User: The target is a zinc-binding domain-containing protein from Sphingosinicellaceae: MPERKFPDTWVHQHRVHDAGLLGYTVELTCPGCGRVRGFDPYALWWLFEQRGWDDRLKHVPRRFRCTPCYIARRRVVRPTLRITNDPATDDTLKRPDALTWKKSVKRRQT

The starting minibinder is: QNSPAEEAEKAKLQKQILAILAKYPEMAQPHPLSPDEMEELDKNNGEVSVKLLKKELRKAQAYAKKQEQ

Computed backbone of the complex, before any changes:
Amino acid sequence: MPERKFPDTWVHQHRVHDAGLLGYTVELTCPGCGRVRGFDPYALWWLFEQRGWDDRLKHVPRRFRCTPCYIARRRVVRPTLRITNDPATDDTLKRPDALTWKKSVKRRQT
Amino acid sequence: QNSPAEEAEKAKLQKQILAILAKYPEMAQPHPLSPDEMEELDKNNGEVSVKLLKKELRKAQAYAKKQEQ
Repeated sequence: MPERKFPDTWVHQHRVHDAGLLGYTVELTCPGCGRVRGFDPYALWWLFEQRGWDDRLKHVPRRFRCTPCYIARRRVVRPTLRITNDPATDDTLKRPDALTWKKSVKRRQT
Repeated sequence: QNSPAEEAEKAKLQKQILAILAKYPEMAQPHPLSPDEMEELDKNNGEVSVKLLKKELRKAQAYAKKQEQ
């Protein structure tokens, strides 16, 4: 049975904020070593907001490096991105408070 | 291009960092780059410099010390 893939057009058309609204996990995978980090979309959005980074999903991987590859190869290996319904596995990023999130939703509706 | 001495220093740092990562695999997950790290990479045409490797060693050593307290 072929694996169902989120279309590349959805990723190119959407933001981390959209993944938060829909309850999707943002999953980064290193193509060099296979390590995976499943981000809570609210926390990932908050990181990008605090850093002033564009949260379009197609731009997320360029902010990251695969650590073992960074050390072993002495170069940046960008992770690949996948959107999943699986629960986020990463709990190291701080979430925004509920008011901050609600304000962000109102801001994008205008 | 790197001198033989610089390559030896990089190899030593790489070995030290990778040994720590083997003990604490949670450190091996994808991590964001800081603006300073991105700037240093740009200065070095995308190559990880001795400065960046020393920074990574300090981070790994600090994490390991915290875990053993």

All structures and outcomes here are computed predictions, untested by experiment.

Binder His31 pairs backbones with target Arg65, and binder Pro32 rests on target Phe64. How does His31Phe/Pro32Ile affect the bound state?

Advisor: It is predicted to be destabilised. Phe31 keeps the pairing and leans on Arg65, while Ile32 adds target Leu47 and Trp53. Contacts with target Arg35, Thr67 and Ala72 are lost elsewhere, so together the replacements may shift the binder's seating.

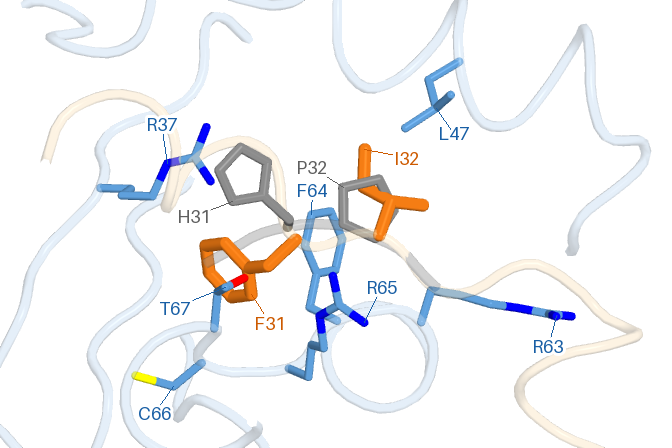
His31Phe/Pro32Ile near target Leu47, Phe64 and Arg65, with old side chains gray, new ones orange and target residues blue. Here and below, any dashes link polar atoms that lie close in one sampled model; some don't hold up in repeat predictions, and the text doesn't count them.

User: Binder Met27 only grazes target Thr67. Is binding impaired by Met27Arg?

Advisor: No, predicted binding is preserved. Arg27 is just as peripheral, which probably explains the tolerance, although nearby hydrogen bonds form and binder Leu21 leaves Thr67. The starting design remains the current lead.

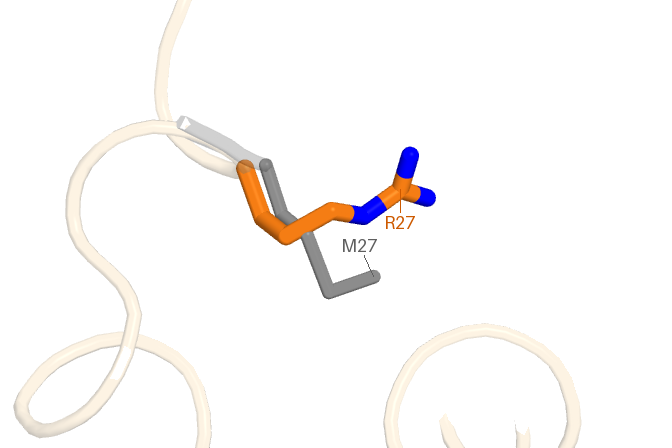
Met27Arg, with no target residue close enough to draw.

User: Binder Val48 sits against target Tyr70 and Arg74, pairing backbones with the latter, while binder Leu53 brushes target Ile71 and Arg74. Does Val48Ile/Leu53Val hurt binding?

Advisor: Yes, predicted binding suffers badly. This candidate cannot be placed reliably, so there are no contacts to explain the loss or assign it to either replacement.

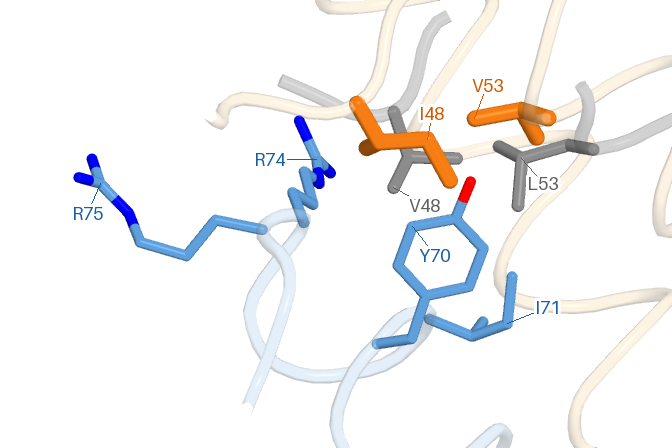
Val48Ile/Leu53Val near target Tyr70, Ile71 and Arg74.

User: Binder Gln29 touches target Arg37, and its backbone hydrogen-bonds to target Thr67. What does Gln29Leu do to the bound state?

Advisor: The modelled stability is essentially unaltered. Leu29 loses Arg37 but keeps the backbone bond, suggesting that the main chain matters more here. The replacement is not kept.

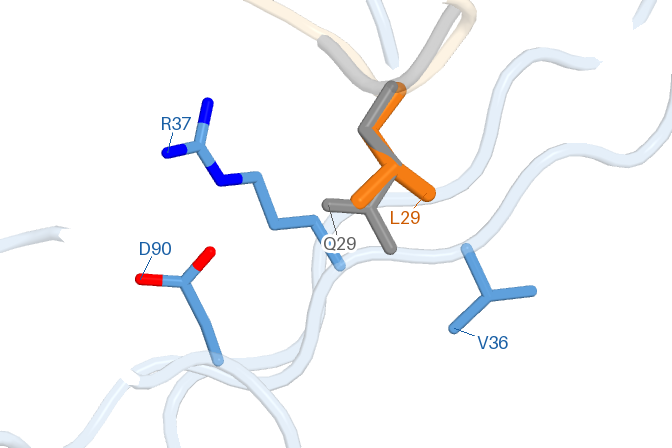
Gln29Leu near target Val36, Arg37 and Asp90.

User: Binder Ala28 touches target Arg35 and Pro68, and binder His31 has its backbone pairing with target Arg65. Is binding impaired by Ala28Leu/His31Glu?

Advisor: Yes, it is predicted to be impaired. Leu28 keeps only Arg35, and Glu31 trades the pairing for a salt bridge to Arg65. Charge attraction may not compensate for a disturbed strand, though neither replacement is isolated.

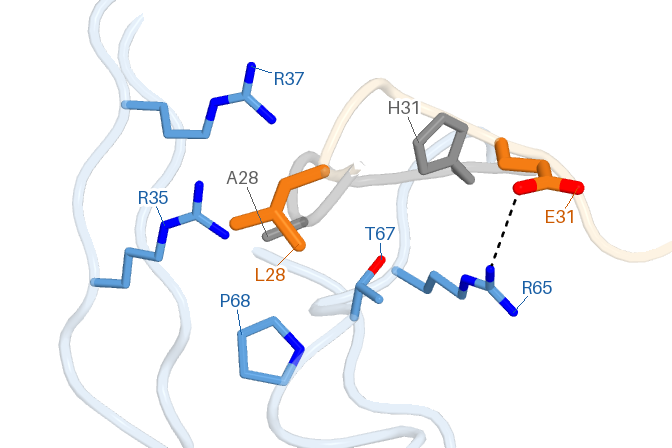
Ala28Leu/His31Glu near target Arg35, Arg65 and Pro68, with the old binder laid onto the new pose.

User: Binder Lys59, in the third helix, lies near the like charge of target Arg65. Does Lys59Tyr hurt binding?

Advisor: Yes, it hurts predicted binding. Tyr59 finds no lasting target contact, and binder Leu18 loses target Ala72. Removing a repulsion ought to help, so the local contacts do not explain this.

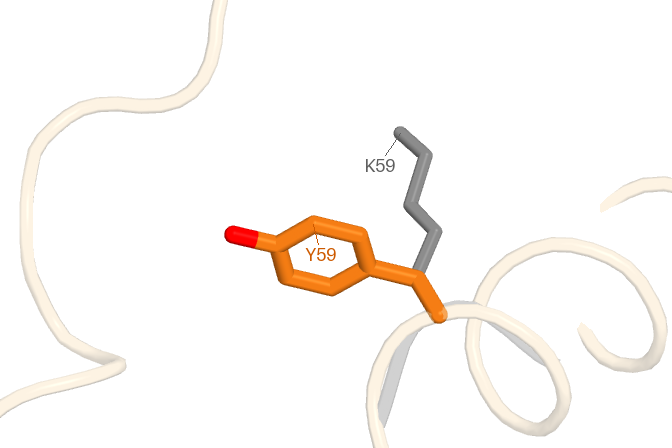
Lys59Tyr, with the old binder laid onto the new pose and no target residue close enough to draw.

User: Pro30, in the binder's strand, lies against target Arg37 and hydrogen-bonds to it through the backbone. How would you characterise the impact of Pro30Glu?

Advisor: The computed bound state is destabilised. Glu30 keeps those contacts and reaches target Arg65 and Cys66, but forms no salt bridge, and the binder's first helix loses contacts. Confining an unpaired charge here is probably costly.

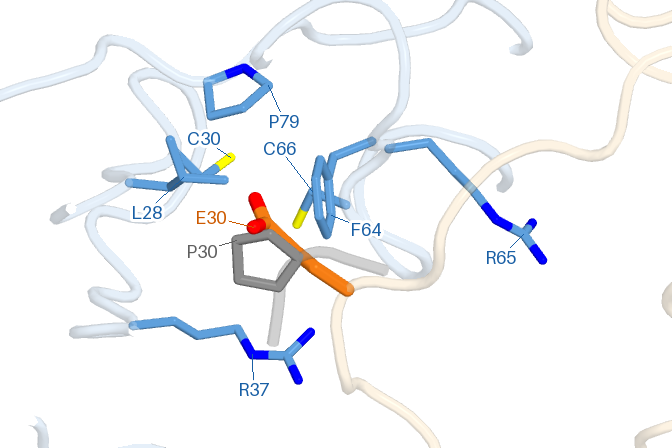
Pro30Glu among target Leu28, Arg37, Phe64, Arg65 and Cys66.

User: Binder Leu33, in a loop, pairs backbones with target Arg63 and nestles against target Arg65 and Tyr70. Is binding impaired by Leu33Glu?

Advisor: Yes, the prediction is weaker binding. Glu33 keeps the pairing and forms salt bridges with target Arg65 and Arg78, but leaves Tyr70, and binder Gln29 loses its bond to target Thr67. The ion pairs may not repay the loss of nonpolar packing.

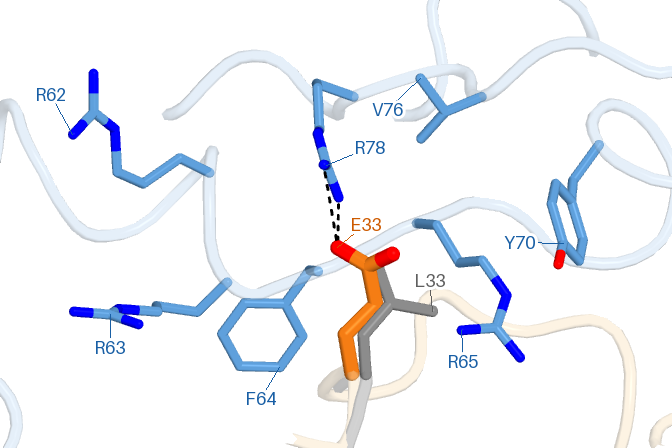
Leu33Glu near target Arg63, Arg65, Tyr70 and Arg78.

User: Returning to binder Lys59 beside target Arg65, does Lys59Asn hurt binding?

Advisor: No, predicted binding is essentially unchanged, and the current lead stands. Asn59 makes no persistent target contact. Since neither tyrosine nor asparagine helps, the repulsion is probably minor.

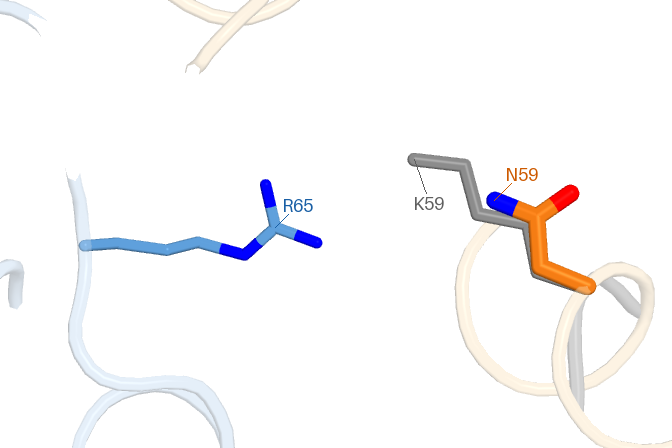
Lys59Asn near target Arg65.

User: Binder Leu52, in the third helix, skims target Tyr70. What is the impact of Leu52Met on the bound state?

Advisor: It is destabilised in the prediction. Met52 settles against Tyr70, while binder Leu33 leaves that ring and leans on target Arg63. The new contact may merely displace an existing one, though that does not fully explain the decline.

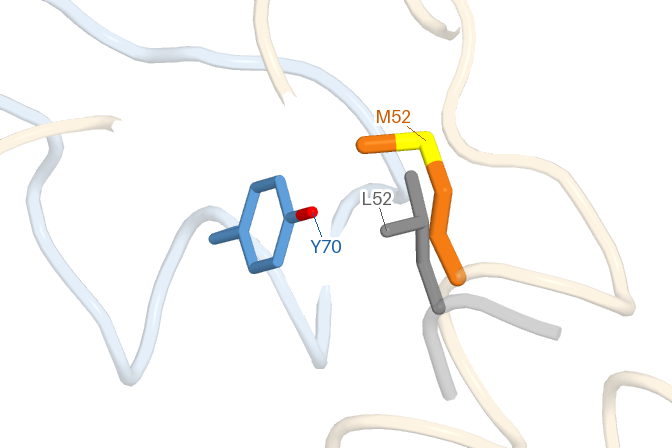
Leu52Met beside target Tyr70.

User: Binder Asp36, in the second helix, has no stable target contact. Binder Glu56, in the third, forms a salt bridge with target Arg65 and touches target Tyr70 and Ile71. Is binding impaired by Asp36Ile/Glu56Asn?

Advisor: Not at all; predicted binding is enhanced, and this candidate becomes the current lead. Ile36 still has no steady partner, while Asn56 hydrogen-bonds to Arg65 and keeps Ile71. Binder Leu21 gains target Pro68, binder Leu33 exchanges Tyr70 for target Arg63 and Phe64, and binder Leu41 loses target Val76. The interface may settle better overall, but neither replacement can be credited alone.

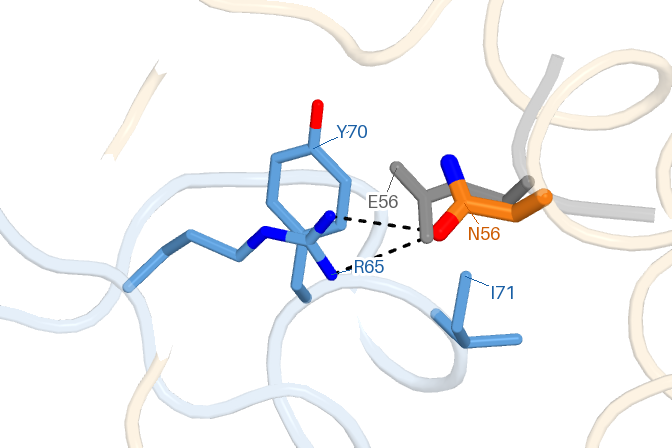
Glu56Asn near target Arg65, Tyr70 and Ile71.

User: In the current lead, Leu53 rests against target Ile71. Does Leu53Gln hurt binding?

Advisor: Yes, it is predicted to hurt severely, and no trustworthy bound arrangement emerges. Leucine's nonpolar bulk may support both the binder's helices and their fit around Ile71, which would also agree with the earlier candidate containing Val53.

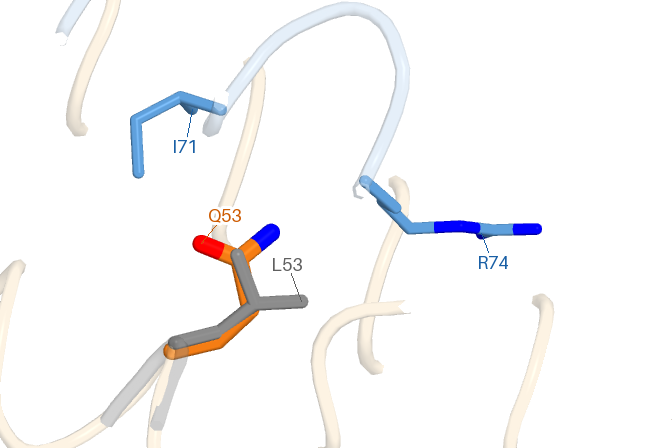
Leu53Gln near target Ile71 and Arg74, with the variant laid onto the earlier design's pose.

User: Binder Val48 still holds its loop against target Tyr70 and Arg74. How does Val48Trp affect the bound state?

Advisor: It is predicted to be greatly destabilised, with no reliable placement of the binder. Space here may be tight, since both candidates that enlarge this residue fare very poorly, although Val48Ile came with another replacement.

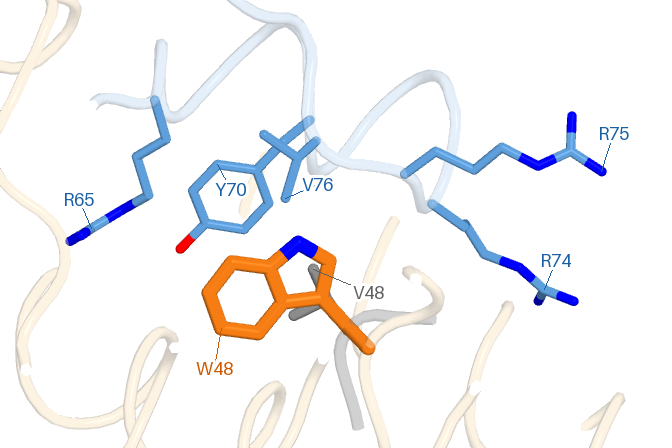
Val48Trp near target Tyr70, Arg74 and Val76.

User: Binder Glu7, in the first helix, forms a salt bridge with target Arg74. Is binding impaired by Glu7Asp?

Advisor: No, computed binding is preserved. The shorter Asp7 hardly reaches Arg74, and binder Gln14 loses its hydrogen bond to that residue, so these polar links seem dispensable. The current lead keeps Glu7.

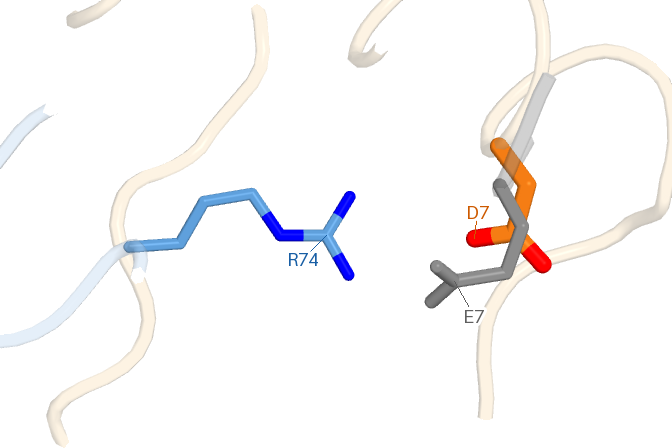
Glu7Asp near target Arg74.

User: Binder Pro30 now touches target Arg35 and Arg37, retaining its backbone bond to the latter. Does Pro30Ile hurt binding?

Advisor: No, it helps predicted binding greatly, making this the current lead. Ile30 keeps Arg37 and fits against target Leu28, Thr29, Phe64 and Cys66. Binder Ala28, Gln29 and His31 gain hydrogen bonds to target Arg35, Thr67 and Arg37, respectively. Isoleucine probably fills a largely nonpolar pocket that proline underfills and glutamate suits poorly.

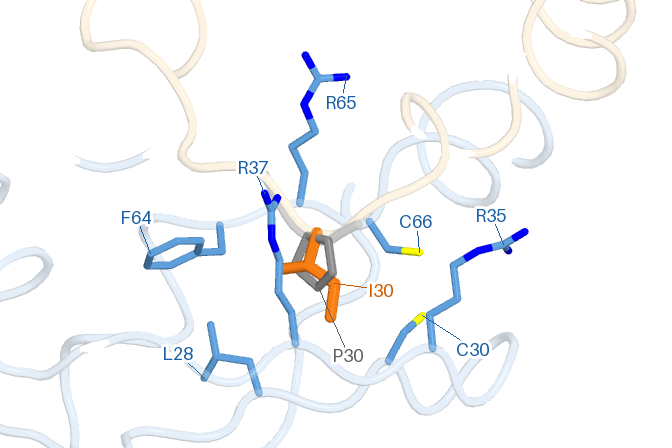
Pro30Ile among target Leu28, Arg37, Phe64 and Cys66.

User: Binder His31 now hydrogen-bonds to target Arg37 besides pairing with target Arg65, and binder Leu41 touches target Tyr70. What is the impact of His31Leu/Leu41Phe?

Advisor: The modelled bound state is destabilised, so neither is kept. Leu31 retains the pairing and lies against Arg65 but loses the Arg37 bond. Phe41 adds target Val76, which binder Leu33 gives up. The missing bond or crowding by phenylalanine could be responsible.

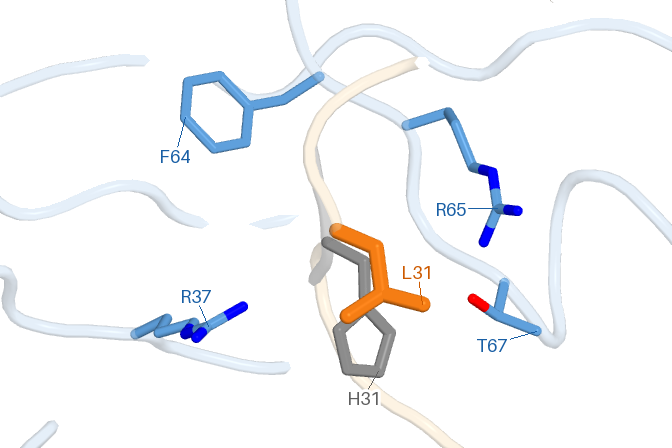
His31Leu near target Arg37, Phe64, Arg65 and Thr67.

User: Which design is best overall, and what does this target want from a binder?

Advisor: The best carries Pro30Ile/Asp36Ile/Glu56Asn and is predicted to bind far better than the start, with a confidently modelled interface: QNSPAEEAEKAKLQKQILAILAKYPEMAQIHPLSPIEMEELDKNNGEVSVKLLKKNLRKAQAYAKKQEQ

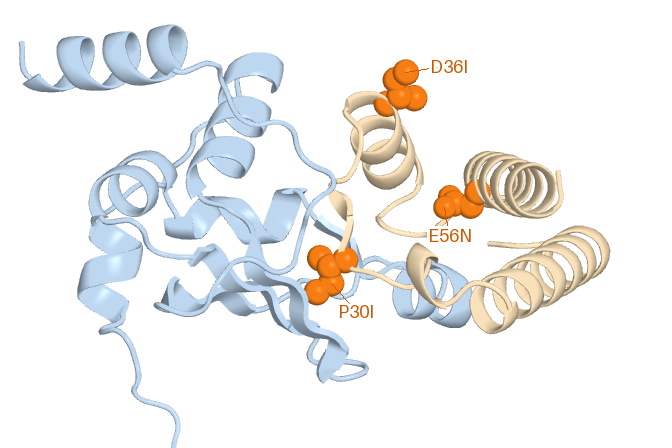
The final complex, with the target pale blue, the binder pale orange and side chains that differ from the start as orange spheres.

The predictions favor a binder segment at positions 29 to 33 that pairs backbones with target Thr67, Arg65 and Arg63. Within it, they favor branched, nonpolar isoleucine at 30 and leucine over glutamate at 33. Hydrogen-bonding His31 seems worth keeping, though it is only ever replaced alongside another residue.

Around target Tyr70, Ile71 and Arg74, they favor compact valine at binder position 48 and nonpolar leucine at 53, with leucine over methionine at 52. Binder Gln14, Ile17 and Leu18 also cover Ile71, but are never varied. Binder Ile36 and Asn56 are favored as a pair, while positions 7, 27 and 29 tolerate the replacements tried.

The predictions argue against glutamate at binder positions 30 and 33, bulk at 48, polar glutamine at 53 and tyrosine at 59. Although this site is rich in arginine, it appears to reward backbone pairing and well-fitted nonpolar side chains more than added salt bridges.